Mutating an antibody Fv against a Kribbella STAS domain protein

The target is a STAS domain-containing protein from Kribbella, possibly just one domain of it: MVRVAGQVDGVTASAFETELKRVITTKLPKLVVDLRRVTVMEPAGIDVLAEAHNLAVKHGGWVRTSGAAKWLVDLIRSIGPDHYPTLAEALPAYRRAI

The starting design is an antibody Fv, numbered sequentially along each chain: VH: EVQLVESGGGLVQPGGSLRLSCAASEFTSSSSVFSWVRQAPGKGLEWVSVIYNNGNTYYADSVKGRFTISRDNSKNTLYLQMNSLRAEDTGVYYCARGAYKTLYYWGQGTLVTVSS VL: DIQMTQSPSSLSASVGDRVTITCQASQDIDTSLNWYQQKPGKAPKLLIFDATRLLTGVPSRFSASGSGTDFTFTISSLQPEDIATYYCHQVYSELLTFGQGTRLEIK

The Fv sits over target P43 and its neighbors. From CDR-H3, heavy A99, Y100, T102 and Y104 gather around this proline. Light F49, in the framework, lies against target E42, P43 and I46. In CDR-L2, light L55 and T56 meet target E42, while light R53 reaches target W71 and L75. All structures and outcomes here are computed predictions, and none has been confirmed by experiment.

The first variant combines heavy S31L, heavy T102I and light Y92K. Only heavy T102 has a consistent contact beforehand, with target P43. The variant is inferior to the start by the score and is dropped. It cannot be placed reliably on the target, and the loss cannot be assigned to any one mutation.

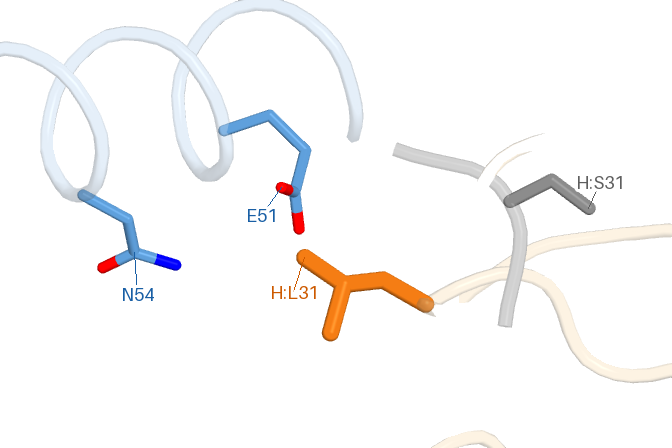
Heavy S31L is overlaid on the earlier pose near target E51 and N54, with the old side chain gray, the new one orange and target residues blue. Each close-up shows one of several predicted models, with close polar atoms joined by dashes; the text goes by what most predictions agree on, which may be fewer bonds.

Next come heavy Y105W, light L54S and light E94L. Heavy Y105, in CDR-H3, grazes target G10 and A44, while the two light residues make no regular contact. This variant outperforms the start in silico and becomes the best design so far, with all three mutations kept. Heavy W105 rests against target A44, and light F49 loses its contact with target E42. The broader ring may cover the alanine better, though the light mutations, still out of contact, could also contribute.

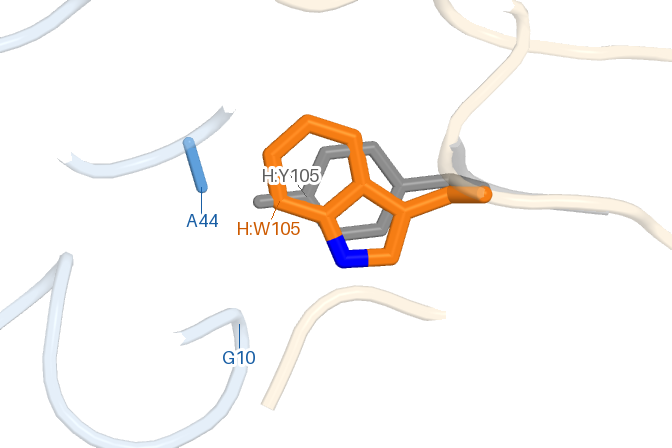
Heavy Y105W is shown with target G10 and A44.

Light R53Y replaces an arginine that hydrogen bonds to the backbone of target W71 and leans on target L75. The calculation favors it, and it is carried forward. The tyrosine lies against both W71 and L75. Light F49 regains target E42 and picks up L75, which heavy Y100 gives up. An aromatic ring probably suits this hydrophobic patch better than a flexible, charged side chain.

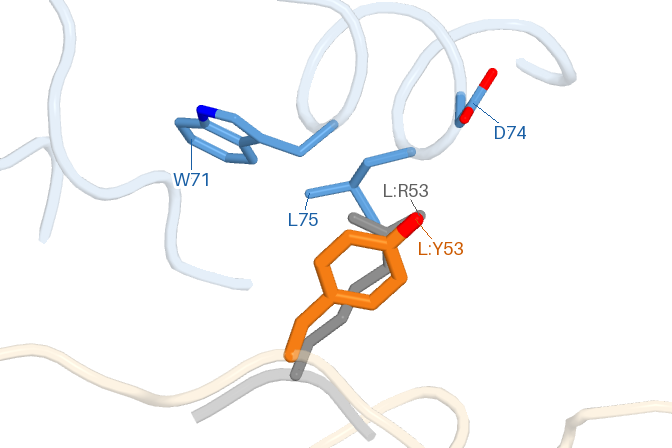
Light R53Y is shown with target W71, D74 and L75.

Heavy Y100T shortens a residue that covers target P43, I46 and I79 and hydrogen bonds through its own backbone to target D47. The variant underperforms the best design so far by a wide margin. No dependable pose emerges. Threonine could still offer the backbone bond, so the likely loss is the ring's hydrophobic coverage.

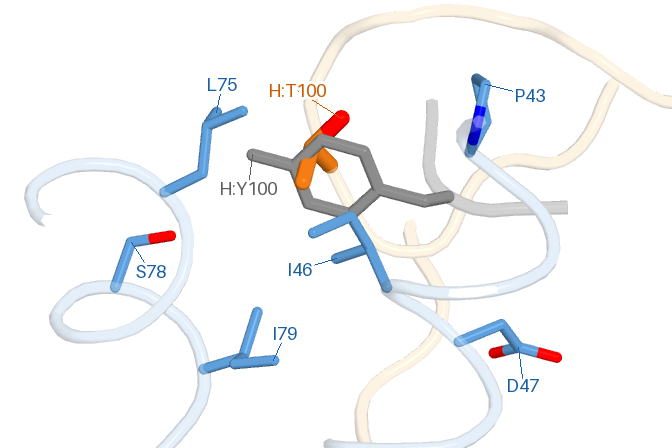
Heavy Y100T is shown with target P43, I46, D47, L75, S78 and I79.

Heavy Y104V changes a tyrosine that touches target G10, E42, P43 and A44, with hydrogen bonds to the G10 backbone and to E42. It is strongly disfavored by the calculation, and the placement of the Fv becomes uncertain. Valine has neither the reach nor the hydroxyl, and either could matter.

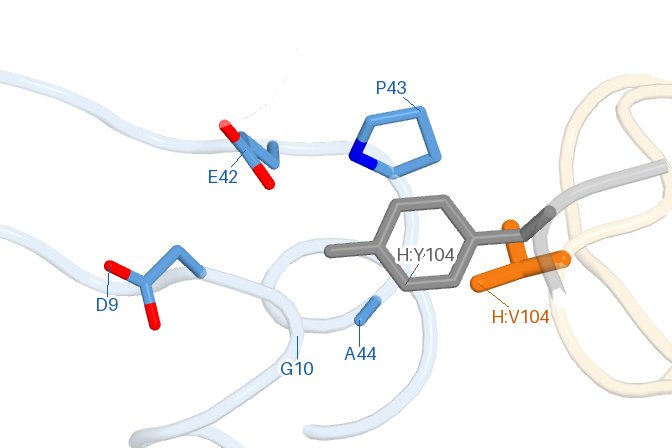
Heavy Y104V is shown with target D9, G10, E42, P43 and A44.

Light L55V trims the leucine lying against target E42. By the score, the result is far inferior. Valine still touches E42, and heavy Y100 regains target L75, so the contacts do not explain the drop. A side chain that branches closer to the backbone may fit less well here.

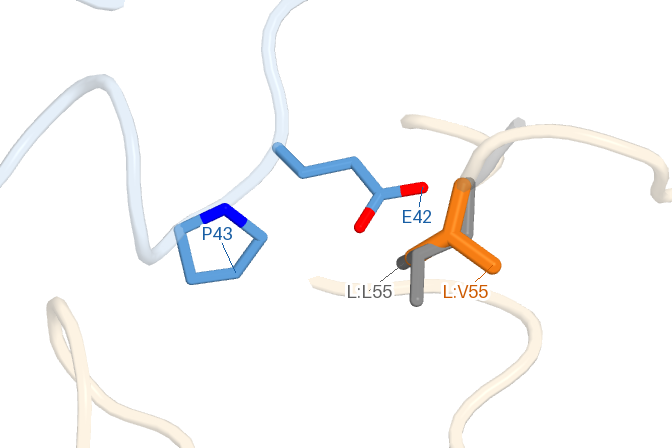
Light L55V is shown with target E42 and P43.

Light Y53N replaces the ring resting on target W71 and L75. This variant underperforms in silico. Asparagine loses W71 and only brushes L75, and heavy Y100 does not make up for it by touching L75 and hydrogen bonding to target S78. A small polar group seems to cover too little of the patch.

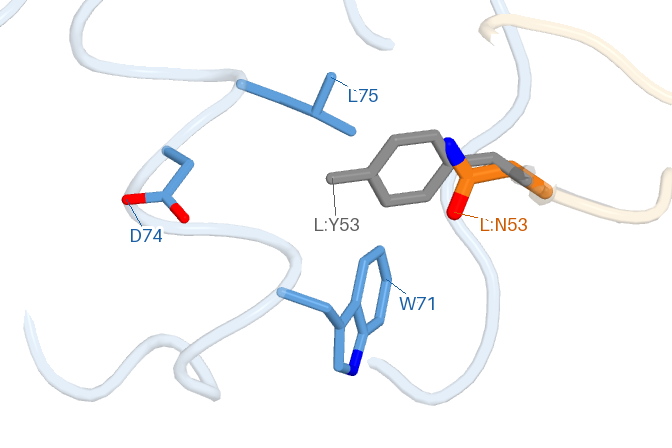
Light Y53N is shown with target W71, D74 and L75.

Heavy Y100V, light F49I and light L55R are tried together. Heavy Y100 spans target P43, I46, D47 and I79, light F49 meets target E42, P43, I46 and L75, and light L55 touches E42. The calculation strongly disfavors the combination and finds no trustworthy pose. Removing two rings from the hydrophobic center is a plausible cause, but the individual effects cannot be separated.

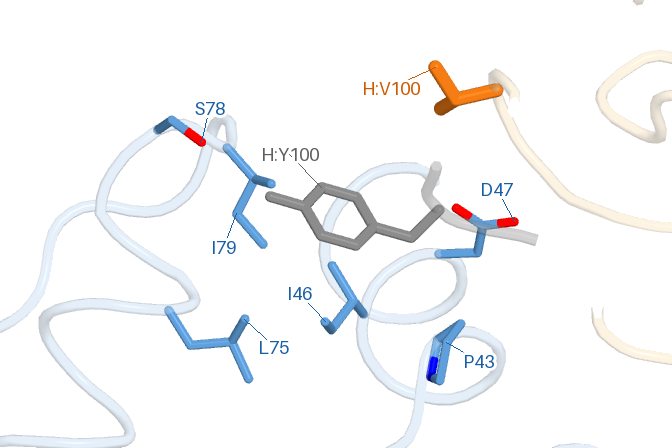
Heavy Y100V is overlaid on the earlier pose with target P43, I46, D47, L75, S78 and I79.

Another variant joins heavy T102I and Y104F with light Y53R. Heavy T102 touches target P43, heavy Y104 hydrogen bonds to target G10 and E42, and light Y53 covers target W71 and L75. It is much inferior by the score, and its pose is unresolved. Restoring the arginine undoes an earlier gain and phenylalanine lacks the hydroxyl, so several losses may add up.

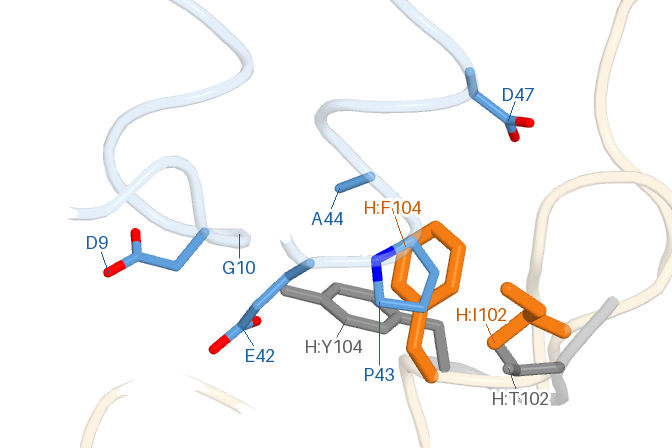
Heavy Y104F and T102I are overlaid on the earlier pose with target D9, G10, E42, P43, A44 and D47.

Heavy Y104F is then paired with light T31N and Y53N. The two tyrosines sit at target G10 and E42 to A44, and at target W71 and L75, respectively, while light T31 has no regular contact. The variant underperforms badly in silico. Heavy F104 keeps only P43, neither asparagine engages the target, and L75 passes from light F49 to heavy Y100. The drop exceeds that of light Y53N alone, which suggests a role for the heavy Y104 hydroxyl, although light T31N is not ruled out.

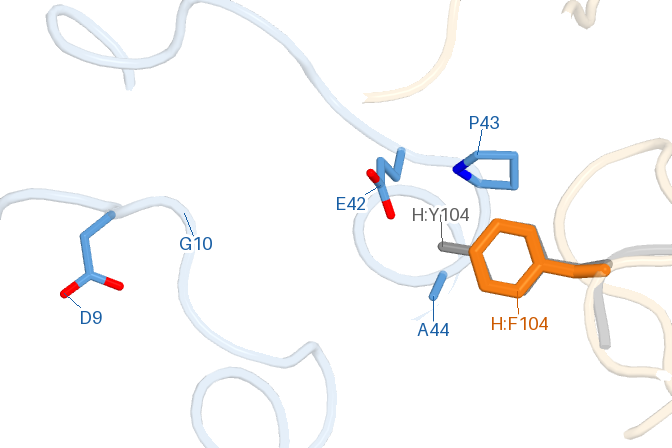
Heavy Y104F is shown with target D9, G10, E42, P43 and A44.

Light Y53F and T56V each remove a hydroxyl. Light Y53 lies on target W71 and L75, while light T56 by now touches target Q7 and hydrogen bonds to target E42 through both backbone and side chain. The calculation rates the variant about even, and it is not adopted. Phenylalanine keeps the ring's contacts. Valine keeps the backbone bond and touches target Q7, D9, V40 and E42, and heavy E1 reaches target V11. The added packing may offset the lost side-chain bond.

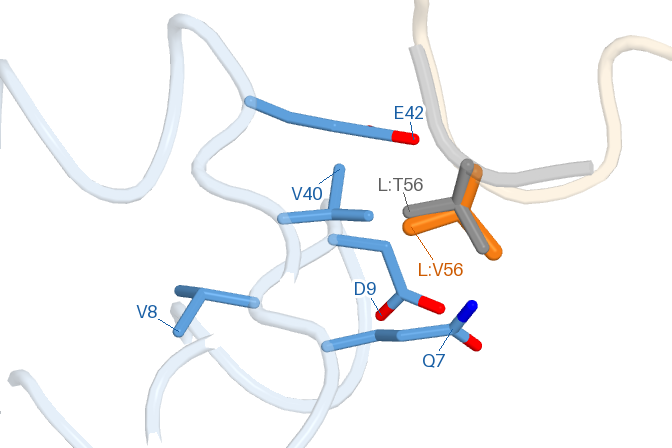
Light T56V is shown with target Q7, V8, D9, V40 and E42.

Heavy Y104S puts a short hydroxyl-bearing residue in place of the tyrosine bonded to target G10 and E42. It is far inferior by the score, with no reliable placement. A hydroxyl alone appears insufficient, probably because it takes the ring to hold it within reach and cover target P43 and A44.

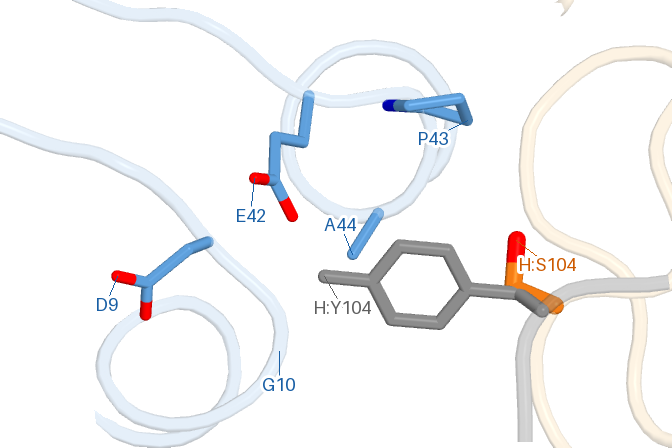
Heavy Y104S is shown with target D9, G10, E42, P43 and A44.

Heavy S31H alters a CDR-H1 serine that, in the best design so far, hydrogen bonds to target E51. Performance in silico is essentially unchanged, and serine stays. Histidine keeps the bond and also leans against the glutamate, so either donor seems adequate.

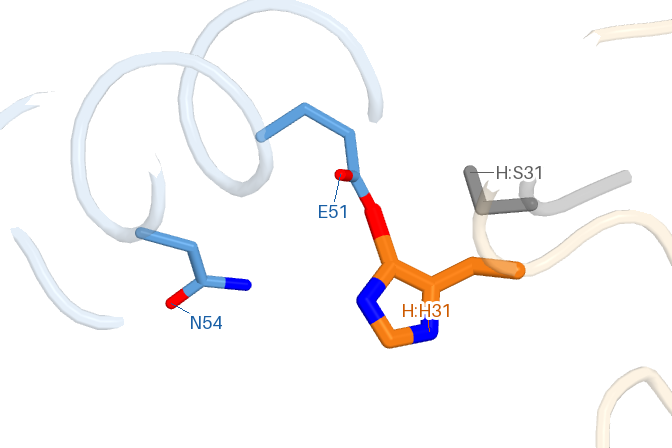
Heavy S31H is shown with target E51 and N54.

Heavy Y100N swaps in a polar amide for the tyrosine that rests on target P43, I46 and I79 and makes a backbone hydrogen bond to target D47. The calculation heavily disfavors this variant and cannot settle on a pose. Like threonine and valine, asparagine is probably too small to span this hydrophobic surface.

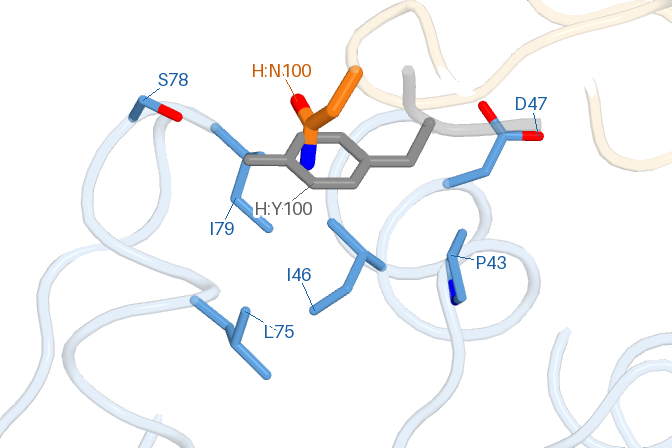
Heavy Y100N is shown with target P43, I46, D47, L75, S78 and I79.

Light V91I and S93K change two CDR-L3 residues that have no consistent contact with the target. The variant is superior by the score, and both mutations are carried forward. Neither new residue engages the target, so the contacts leave the gain unexplained. An indirect effect on loop shape or overall charge is possible.

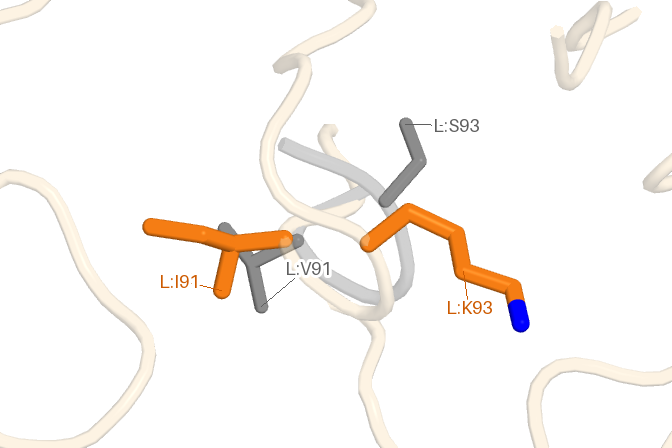
Light V91I and S93K are shown, with no target residue close enough to draw.

Heavy G98A adds a methyl group to a CDR-H3 glycine that skims target D47. The calculation shows no real preference, and glycine is retained. Alanine makes the same faint contact, apparently fitting without adding anything.

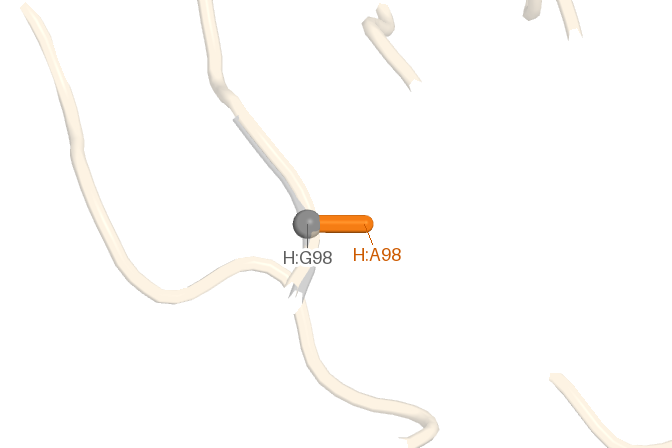
Heavy G98A is shown, with no target residue close enough to draw.

Light L96T makes a CDR-L3 position with no regular target contact more polar. It performs about the same in silico and is not kept. Threonine also stays clear of the target, which probably accounts for the lack of effect.

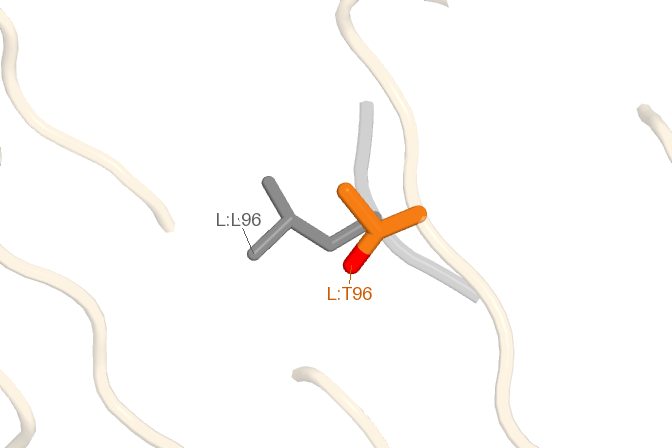
Light L96T is shown, with no target residue close enough to draw.

The best design overall carries heavy Y105W and light R53Y, L54S, V91I, S93K and E94L: VH: EVQLVESGGGLVQPGGSLRLSCAASEFTSSSSVFSWVRQAPGKGLEWVSVIYNNGNTYYADSVKGRFTISRDNSKNTLYLQMNSLRAEDTGVYYCARGAYKTLYWWGQGTLVTVSS VL: DIQMTQSPSSLSASVGDRVTITCQASQDIDTSLNWYQQKPGKAPKLLIFDATYSLTGVPSRFSASGSGTDFTFTISSLQPEDIATYYCHQIYKLLLTFGQGTRLEIK

It is far superior to the start by the score, and its predicted interface is moderately confident. In this model, light Y53 also hydrogen bonds to the backbone of target W71.

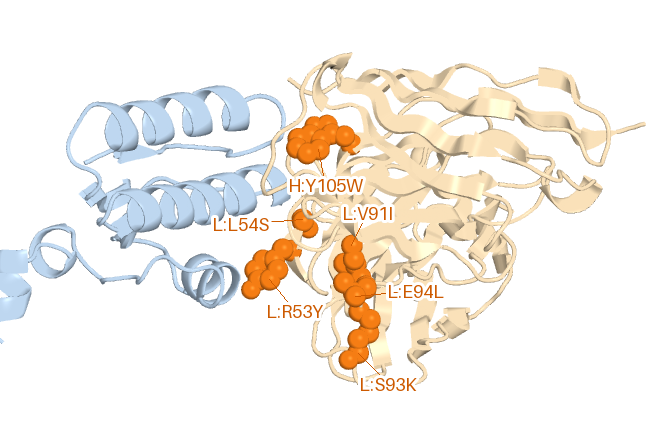
The final complex is shown with the target pale blue, the binder pale orange and the side chains that differ from the start as orange spheres.

For this target, the predictions favor aromatic side chains around P43 and the nearby hydrophobic surface. Tyrosine is preferred at heavy 100, over target P43 and I46, and at heavy 104, where it combines packing with hydrogen bonds to target G10 and E42. Light 53 wants a ring against target W71 and L75, with phenylalanine apparently serving as well as tyrosine. Leucine suits light 55, beside target E42. Light F49 and heavy W105 add to the packing, though neither is tested alone. Heavy 31 accepts serine or histidine opposite target E51, and light 56 seems to tolerate valine, which keeps the backbone bond to E42. The changes to avoid are small side chains at heavy 100 or 104, asparagine or arginine at light 53, valine at light 55 and, less certainly, loss of the heavy Y104 hydroxyl.